Designing a nanobody against adenylate kinase

The target is adenylate kinase from Micavibrio aeruginosavorus.

Target sequence: MPKPTASNRIAIIGPSSSGKSTLAGNLSHMLEAPVLHLDQLAHIPHSNWKRQPSDFIVLEQRKFMLDNERWIIEGNYSVCMPERFDHADTVIWCDPSLAGCIYRYIKRCIEGDKNRAGALDGAKGEFSIELIKFTLNTYPKNKLKYANLIAQAPHLKLLHLKTFKDIKQFKL

Starting nanobody, numbered sequentially rather than by an antibody scheme: EVQLVESGGGVVQPGGSLRLSCVASRIISSDNIMAWYRQTPGNQRDWLATITLGGNTKYADSVKGRFTVSRDNAKNTVYLQMNSLRPEDTALYYCRDRSRDYWGQGTLVTVSS

The predicted pose of the binder on its target:
Amino acid sequence: MPKPTASNRIAIIGPSSSGKSTLAGNLSHMLEAPVLHLDQLAHIPHSNWKRQPSDFIVLEQRKFMLDNERWIIEGNYSVCMPERFDHADTVIWCDPSLAGCIYRYIKRCIEGDKNRAGALDGAKGEFSIELIKFTLNTYPKNKLKYANLIAQAPHLKLLHLKTFKDIKQFKL
Amino acid sequence: EVQLVESGGGVVQPGGSLRLSCVASRIISSDNIMAWYRQTPGNQRDWLATITLGGNTKYADSVKGRFTVSRDNAKNTVYLQMNSLRPEDTALYYCRDRSRDYWGQGTLVTVSS
């Protein structure tokens, strides 16, 4: 089976703490292609919380794709996936064990507390058991959703990385 | 490692029907995405149909209404029912596991009068 020669427009999806952001950065460096991190868009304040993160993220993704012939977009906002997948040539799905993702999330939260430069006001960072419960309850459904969205885009080259080793060692 | 084995190809007259089978050597996981392709000499493989484990399907416009993809998870098998066959459907037909990027060896379908 001959493989496509180049990947120029790459969508990267996967659960939090799967390594997708690190992979995106590594690929950006190697391909000299810009990266859009969808989670970073969601952290921008806006006046109407109910609708603006989705609408804003969709519009910013569209602009990014129009502005760049080559690109990497990482993130899981399913409302953004149909248009992104229409314009992508490749989707990389970082899909390691759920237990491993939870472990890495917890480790990151602990290290984030250590690395906060001593919040002078004693601010409470919320290291959330609720986010762990949310992840456990939602990721199995999200795997099915991602499979359906990928199935609706038959032109995409799918690179389904099912272990942390595969993700860490991934090369185009 | 998954082996995919297609069968059911053969020679059929225009207007006829065939059912292709694709048997997987292992249990197909819940995130498995299976697809059928075909290839004529000198051309790239053309996508025809996709089915997920949950039963969601999609078809290429060229075969919509004539071909139906289905699966029997108890037998680890995906099917392609081909009706109203035409000479231009003559091709080598492949199944593919898109999640693991495995291909079968192909089964030849010849539609001729």

All structures here, and every gain or loss in binding, are computed predictions that no measurement has confirmed.

The first candidate changes the binder's N to Y at position 56, in CDR2, and the modelled interaction gets stronger. The asparagine hydrogen-bonded to N148 on a target helix, whereas the tyrosine finds no lasting partner. Elsewhere, binder L53 settles against target L144, and binder K58 loses its hydrogen bond to the backbone of target Q152. The gain may come from a shift in how the loop sits. This candidate becomes the baseline.

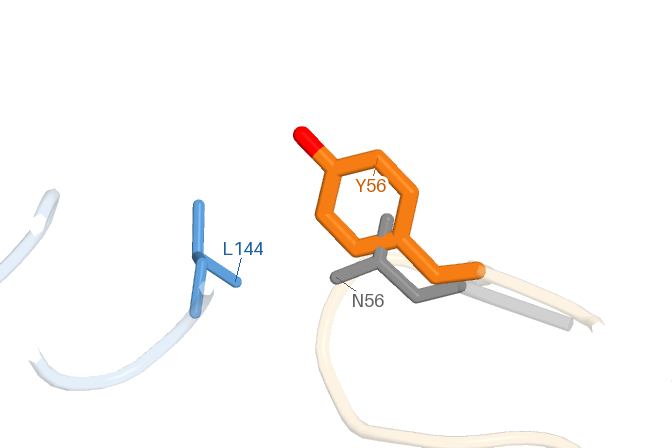
N to Y at position 56 near target L144, with the old binder laid onto the new pose; the old side chain is gray, the new one orange and target residues blue. These views use one predicted model apiece and draw its polar contacts as dashes; the text counts only contacts that most of the models share.

Changing Y to R at position 56 is predicted to diminish binding sharply. The model can no longer place the binder reliably. Since the tyrosine had no stable contact to lose, the contacts do not explain this, and Y56 stays.

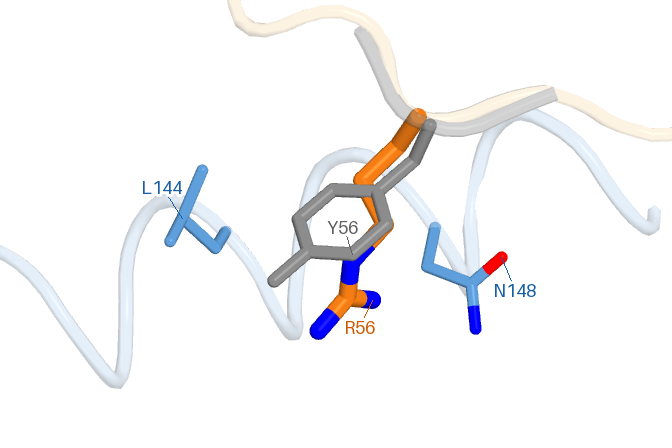
Y to R at position 56, with the variant laid onto the earlier design's pose, beside target L144 and N148.

Next comes T to E at position 50, also in CDR2, which scores far below the baseline. The threonine rests against A151 of the target helix, while the glutamate variant has no dependable pose. A longer, charged side chain probably fits badly against an alanine, which cannot compensate for burying a charge.

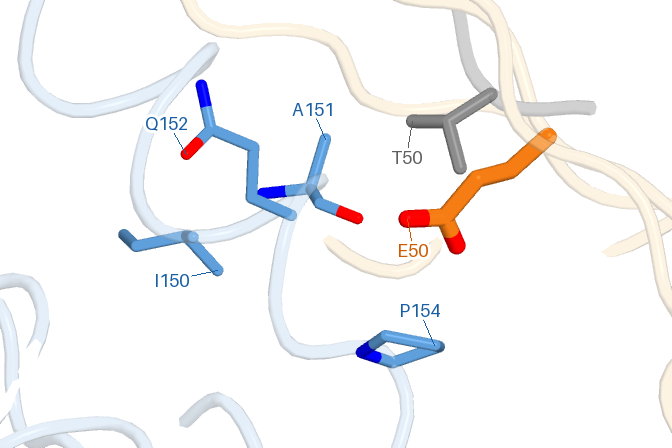
T to E at position 50, with target I150, A151, Q152 and P154.

With Y to L at position 56, the modelled interaction gets much weaker, and the binder's placement becomes uncertain. Leucine is hydrophobic but lacks tyrosine's flat ring and hydroxyl, so a greasy side chain alone seems insufficient here. The baseline keeps its tyrosine.

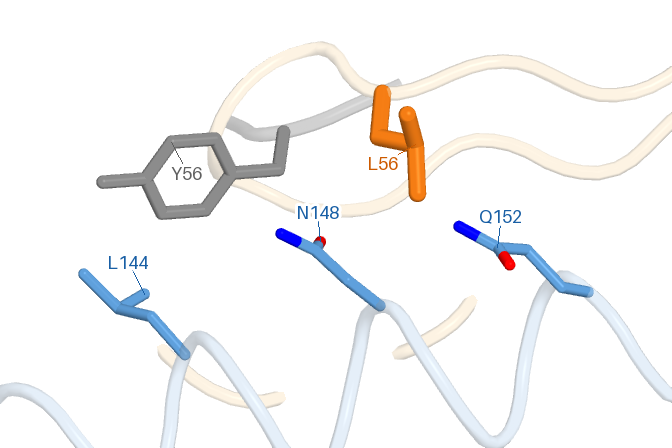
Y to L at position 56, with target L144, N148 and Q152.

The mutation of T to L at position 52, in CDR2, is predicted to be very harmful. The threonine lies against A147 on the target helix, and with leucine no trustworthy arrangement emerges. The likely reason is crowding: facing an alanine, the loop can approach closely and may leave little room for a larger group.

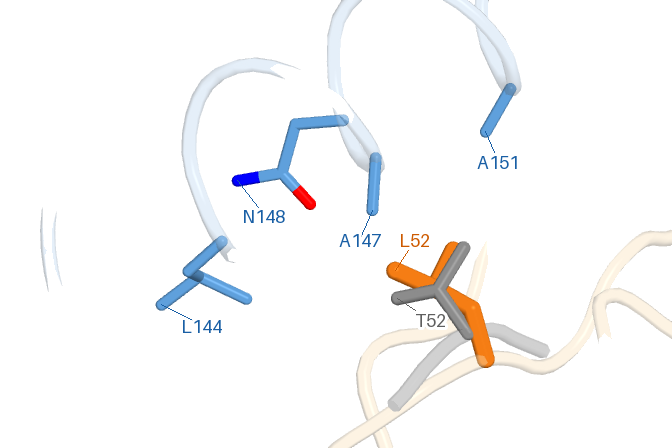
T to L at position 52, with target L144, A147, N148 and A151.

Replacing K with H at position 58, in CDR2, is predicted to boost binding. Both side chains lean on target Q152 at the end of the helix, so the contacts offer no clear explanation. A compact, mostly neutral ring may suit the glutamine better than a flexible, charged chain. H58 joins the baseline.

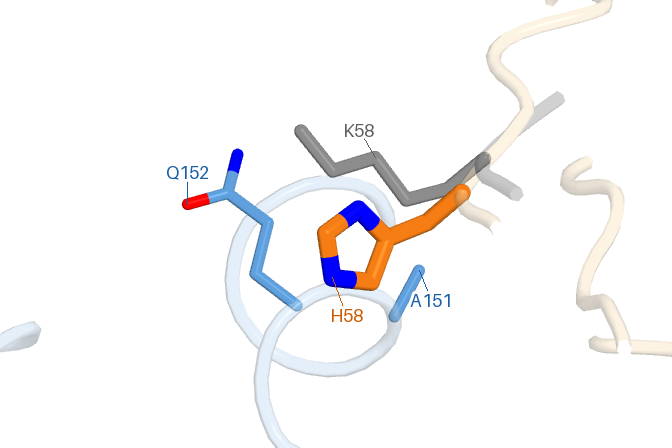
K to H at position 58, with target A151 and Q152.

A candidate with G to V at position 54 scores far below the baseline. This CDR2 glycine only grazes target L144, yet the valine variant cannot be docked with any certainty. Glycine allows backbone angles that valine resists, so the mutation may distort the turn or crowd the helix. The glycine is retained.

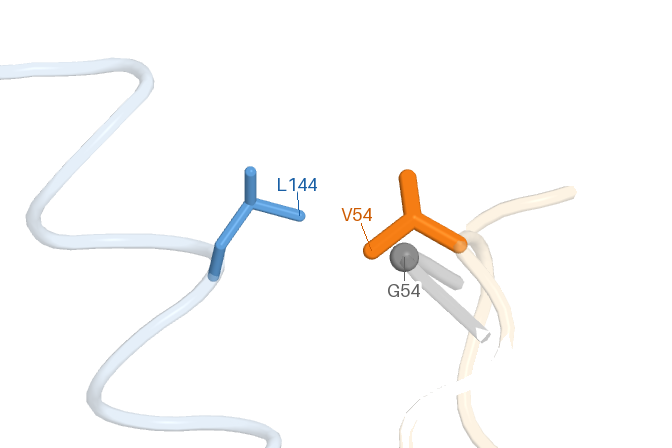
G to V at position 54, with target L144.

The next candidate pairs T to A at position 52 with R to N at position 100, in CDR3, and the modelled interaction gets stronger. Alanine keeps the contact with target A147 but gives up a hydrogen bond that threonine makes to target N148 in the baseline. Asparagine has no regular partner, but it removes a positive charge from beside target K162. Binder Y56, which had come to touch target A151 and hydrogen-bond to Q152, loses those contacts. A closer fit or less repulsion could explain the gain, and neither mutation is tested alone. Both are carried forward.

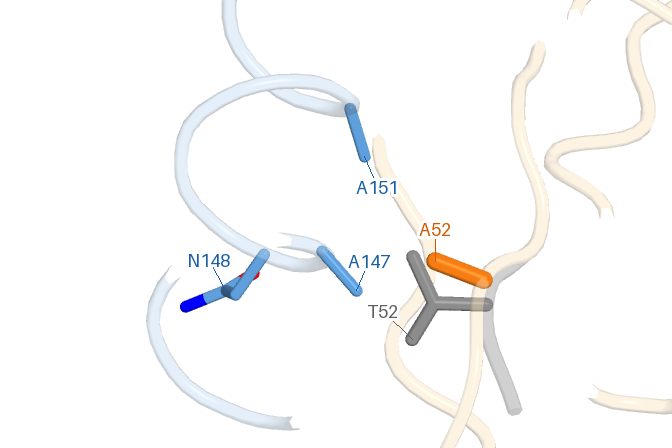
T to A at position 52, with target A147, N148 and A151.

Combining L to F at position 53 with Y to D at position 56 is predicted to diminish binding. In CDR2, phenylalanine keeps leucine's contacts with target K143 and L144 and also reaches A147. Aspartate touches target N148, as the tyrosine now does, and adds a hydrogen bond to it. However, binder I33 in CDR1 loses touch with target W93. New contacts evidently need not mean a better score. The blame cannot be divided, and both mutations are dropped.

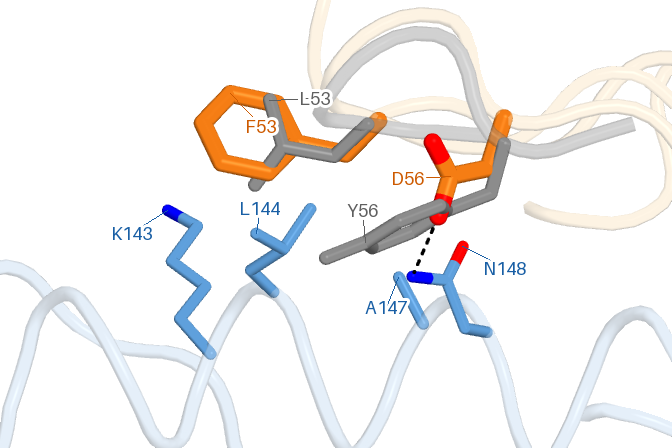
L to F at position 53 and Y to D at position 56, with target K143, L144, A147 and N148.

With S to I at position 99, in CDR3, the modelled interaction gets much weaker. Serine hydrogen-bonds to H160 on a target strand. Isoleucine touches target W93, L158 and H160 but cannot make that bond. Meanwhile, binder N32 loses its hydrogen bond to target K162, and binder I33 parts from target W93 and L158. The bulkier group seems to gain its contacts at the expense of CDR1, so serine stays.

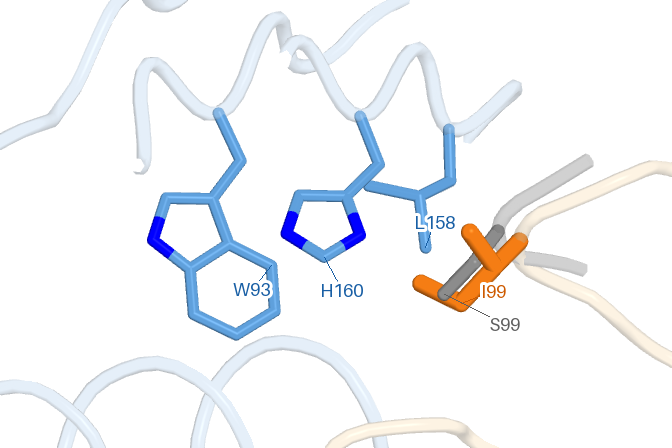
S to I at position 99, with target W93, L158 and H160.

Changing R to A at position 98, in CDR3, is predicted to be very harmful. The arginine hydrogen-bonds to the backbone of target I150, A153 and L156, where the helix runs into a loop. Exposed carbonyl oxygens at a helix end suit a positively charged hydrogen-bond donor. Alanine has neither the reach nor the charge, and the model finds no convincing pose for it.

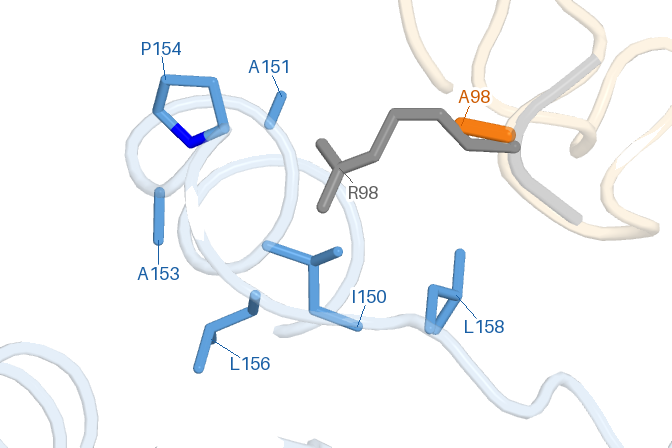
R to A at position 98, with the variant laid onto the earlier design's pose, beside target I150, A151, A153, P154, L156 and L158.

The candidate with R to H at position 98 scores far below the baseline. Histidine keeps the hydrogen bond to the backbone of target L156 and lies against L158, but the bonds to I150 and A153 disappear. It is probably too short and too weakly charged to replace arginine, which remains.

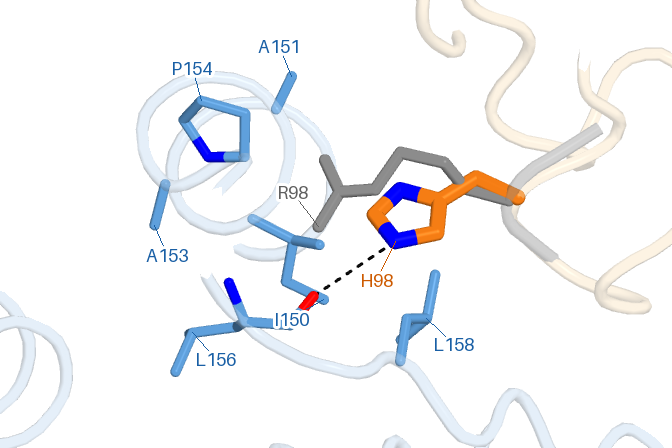
R to H at position 98, with target I150, A151, A153, P154, L156 and L158.

Introducing Y to E at position 56 together with R to E at position 98 is predicted to diminish binding severely. The tyrosine touched target N148 and the arginine held the target backbone, but this variant has no reliable placement. A negative charge facing carbonyl oxygens is a plausible cause, although position 56 may contribute too. Neither mutation is kept.

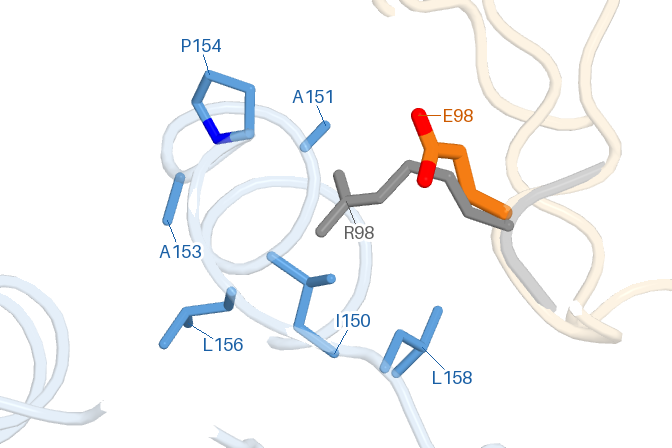
R to E at position 98, with the variant laid onto the earlier design's pose, beside target I150, A151, A153, P154, L156 and L158.

When N to L at position 32, in CDR1, accompanies S to T at position 99, the modelled interaction gets much weaker. Leucine only brushes target K162, to which asparagine hydrogen-bonded. Threonine still touches target H160 but, despite its hydroxyl, loses serine's hydrogen bond. Binder I33 also leaves target W93, and binder D31 moves away from target K143 and from the like-charged D95. The lost hydrogen bonds may matter most, though the mutations cannot be separated. The baseline stands.

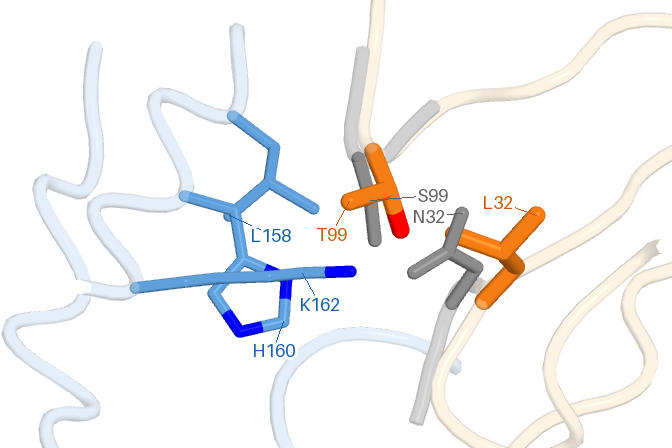
S to T at position 99 and N to L at position 32, with target L158, H160 and K162.

Together, S to I at position 29, in CDR1, and T to V at position 50 are predicted to be helpful. Serine only skimmed target K162, and isoleucine makes no persistent contact. Valine sits against target A151 as threonine did, with a methyl replacing the hydroxyl, which may better suit that nonpolar spot. Binder L53 gains contacts with target W93 and A147. Binder D31 gains a backbone hydrogen bond to target K162, loses its salt bridge to K143 and is no longer close to the negative D95. Either mutation could be responsible, and both enter the baseline.

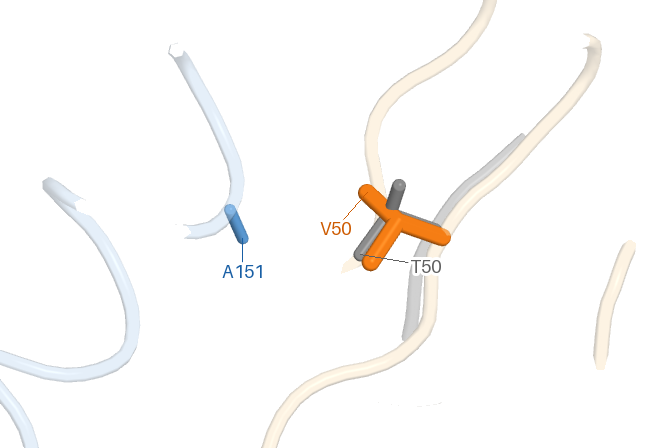
T to V at position 50, with target A151.

The pairing of I to M at position 33 with R to K at position 98 is predicted to be harmless, scoring about level with the baseline. Methionine keeps isoleucine's contacts with target A147 and I150 and extends to A151 and L158, while binder H58 also reaches A151. Lysine loses arginine's backbone hydrogen bonds and only lightly meets target P154, L156 and L158. The added packing may offset that loss, or the retained positive charge may do much of arginine's job. The pair is not adopted.

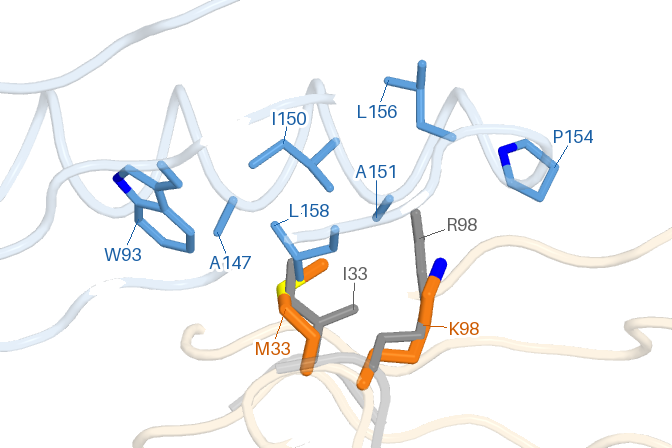
I to M at position 33 and R to K at position 98, with target W93, A147, I150, A151, P154, L156 and L158.

Changing S to V at position 99 is predicted to diminish binding. Valine touches target H160 without hydrogen-bonding to it. Binder D31 and N32 lose their hydrogen bonds to target K162, and binder A52 loses contact with target A147. Like isoleucine and threonine, valine branches close to the backbone, and that shape may unsettle the neighbouring contacts. Serine is kept.

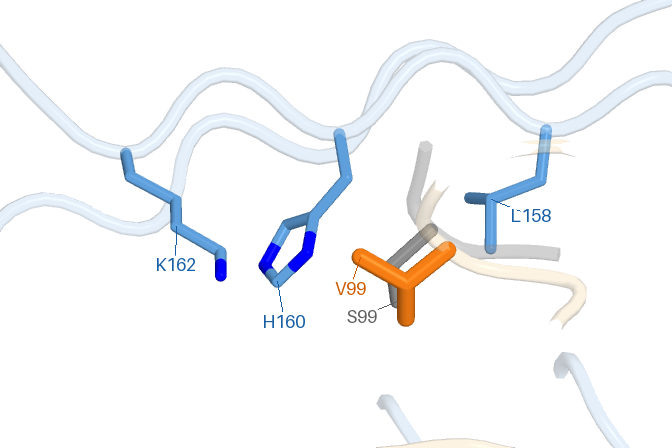
S to V at position 99, with target L158, H160 and K162.

The best design overall carries I29, V50, A52, Y56, H58 and N100. It scores far above the starting nanobody, and its interface is predicted with confidence.

Final sequence: EVQLVESGGGVVQPGGSLRLSCVASRIIISDNIMAWYRQTPGNQRDWLAVIALGGYTHYADSVKGRFTVSRDNAKNTVYLQMNSLRPEDTALYYCRDRSNDYWGQGTLVTVSS

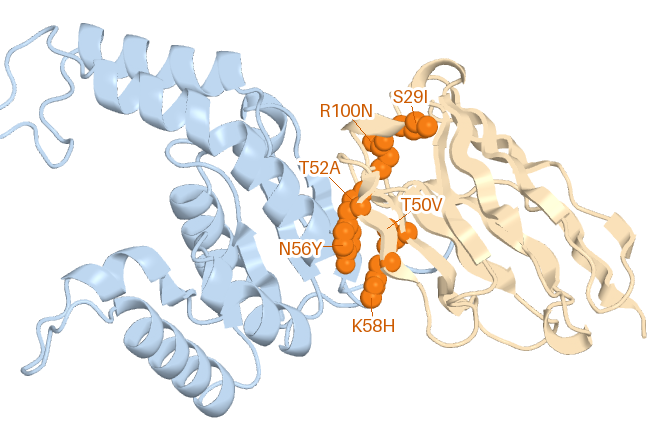
The whole final complex, with the target pale blue, the binder pale orange and the side chains that differ from the start as orange spheres.

The predictions favor a close, largely nonpolar fit along the target helix from K143 to Q152. Binder I33 covers target A147 and I150, the small V50 and A52 face A151 and A147, and L53 spans W93, K143 and A147. Binder W47, in the framework, rests on target P154. Rings are preferred at binder positions 56 and 58: in the final model, tyrosine lies along target N148, A151 and Q152 and hydrogen-bonds to Q152, which histidine also touches.

Beyond the helix, the predictions favor specific polar partners. Binder position 98 wants a long, positive side chain, with arginine bonding to the backbone of target I150, A153 and L156; lysine holds level only in a candidate that also has M33. Position 99 wants serine for target H160, while binder N32 and the backbone of D31 hydrogen-bond to target K162. A neutral residue at position 100 may help beside that lysine.

The modelled results argue against glutamate at binder position 50, more bulk at 52, valine in place of G54, arginine or leucine at 56, short or acidic residues at 98, and branched side chains at 99.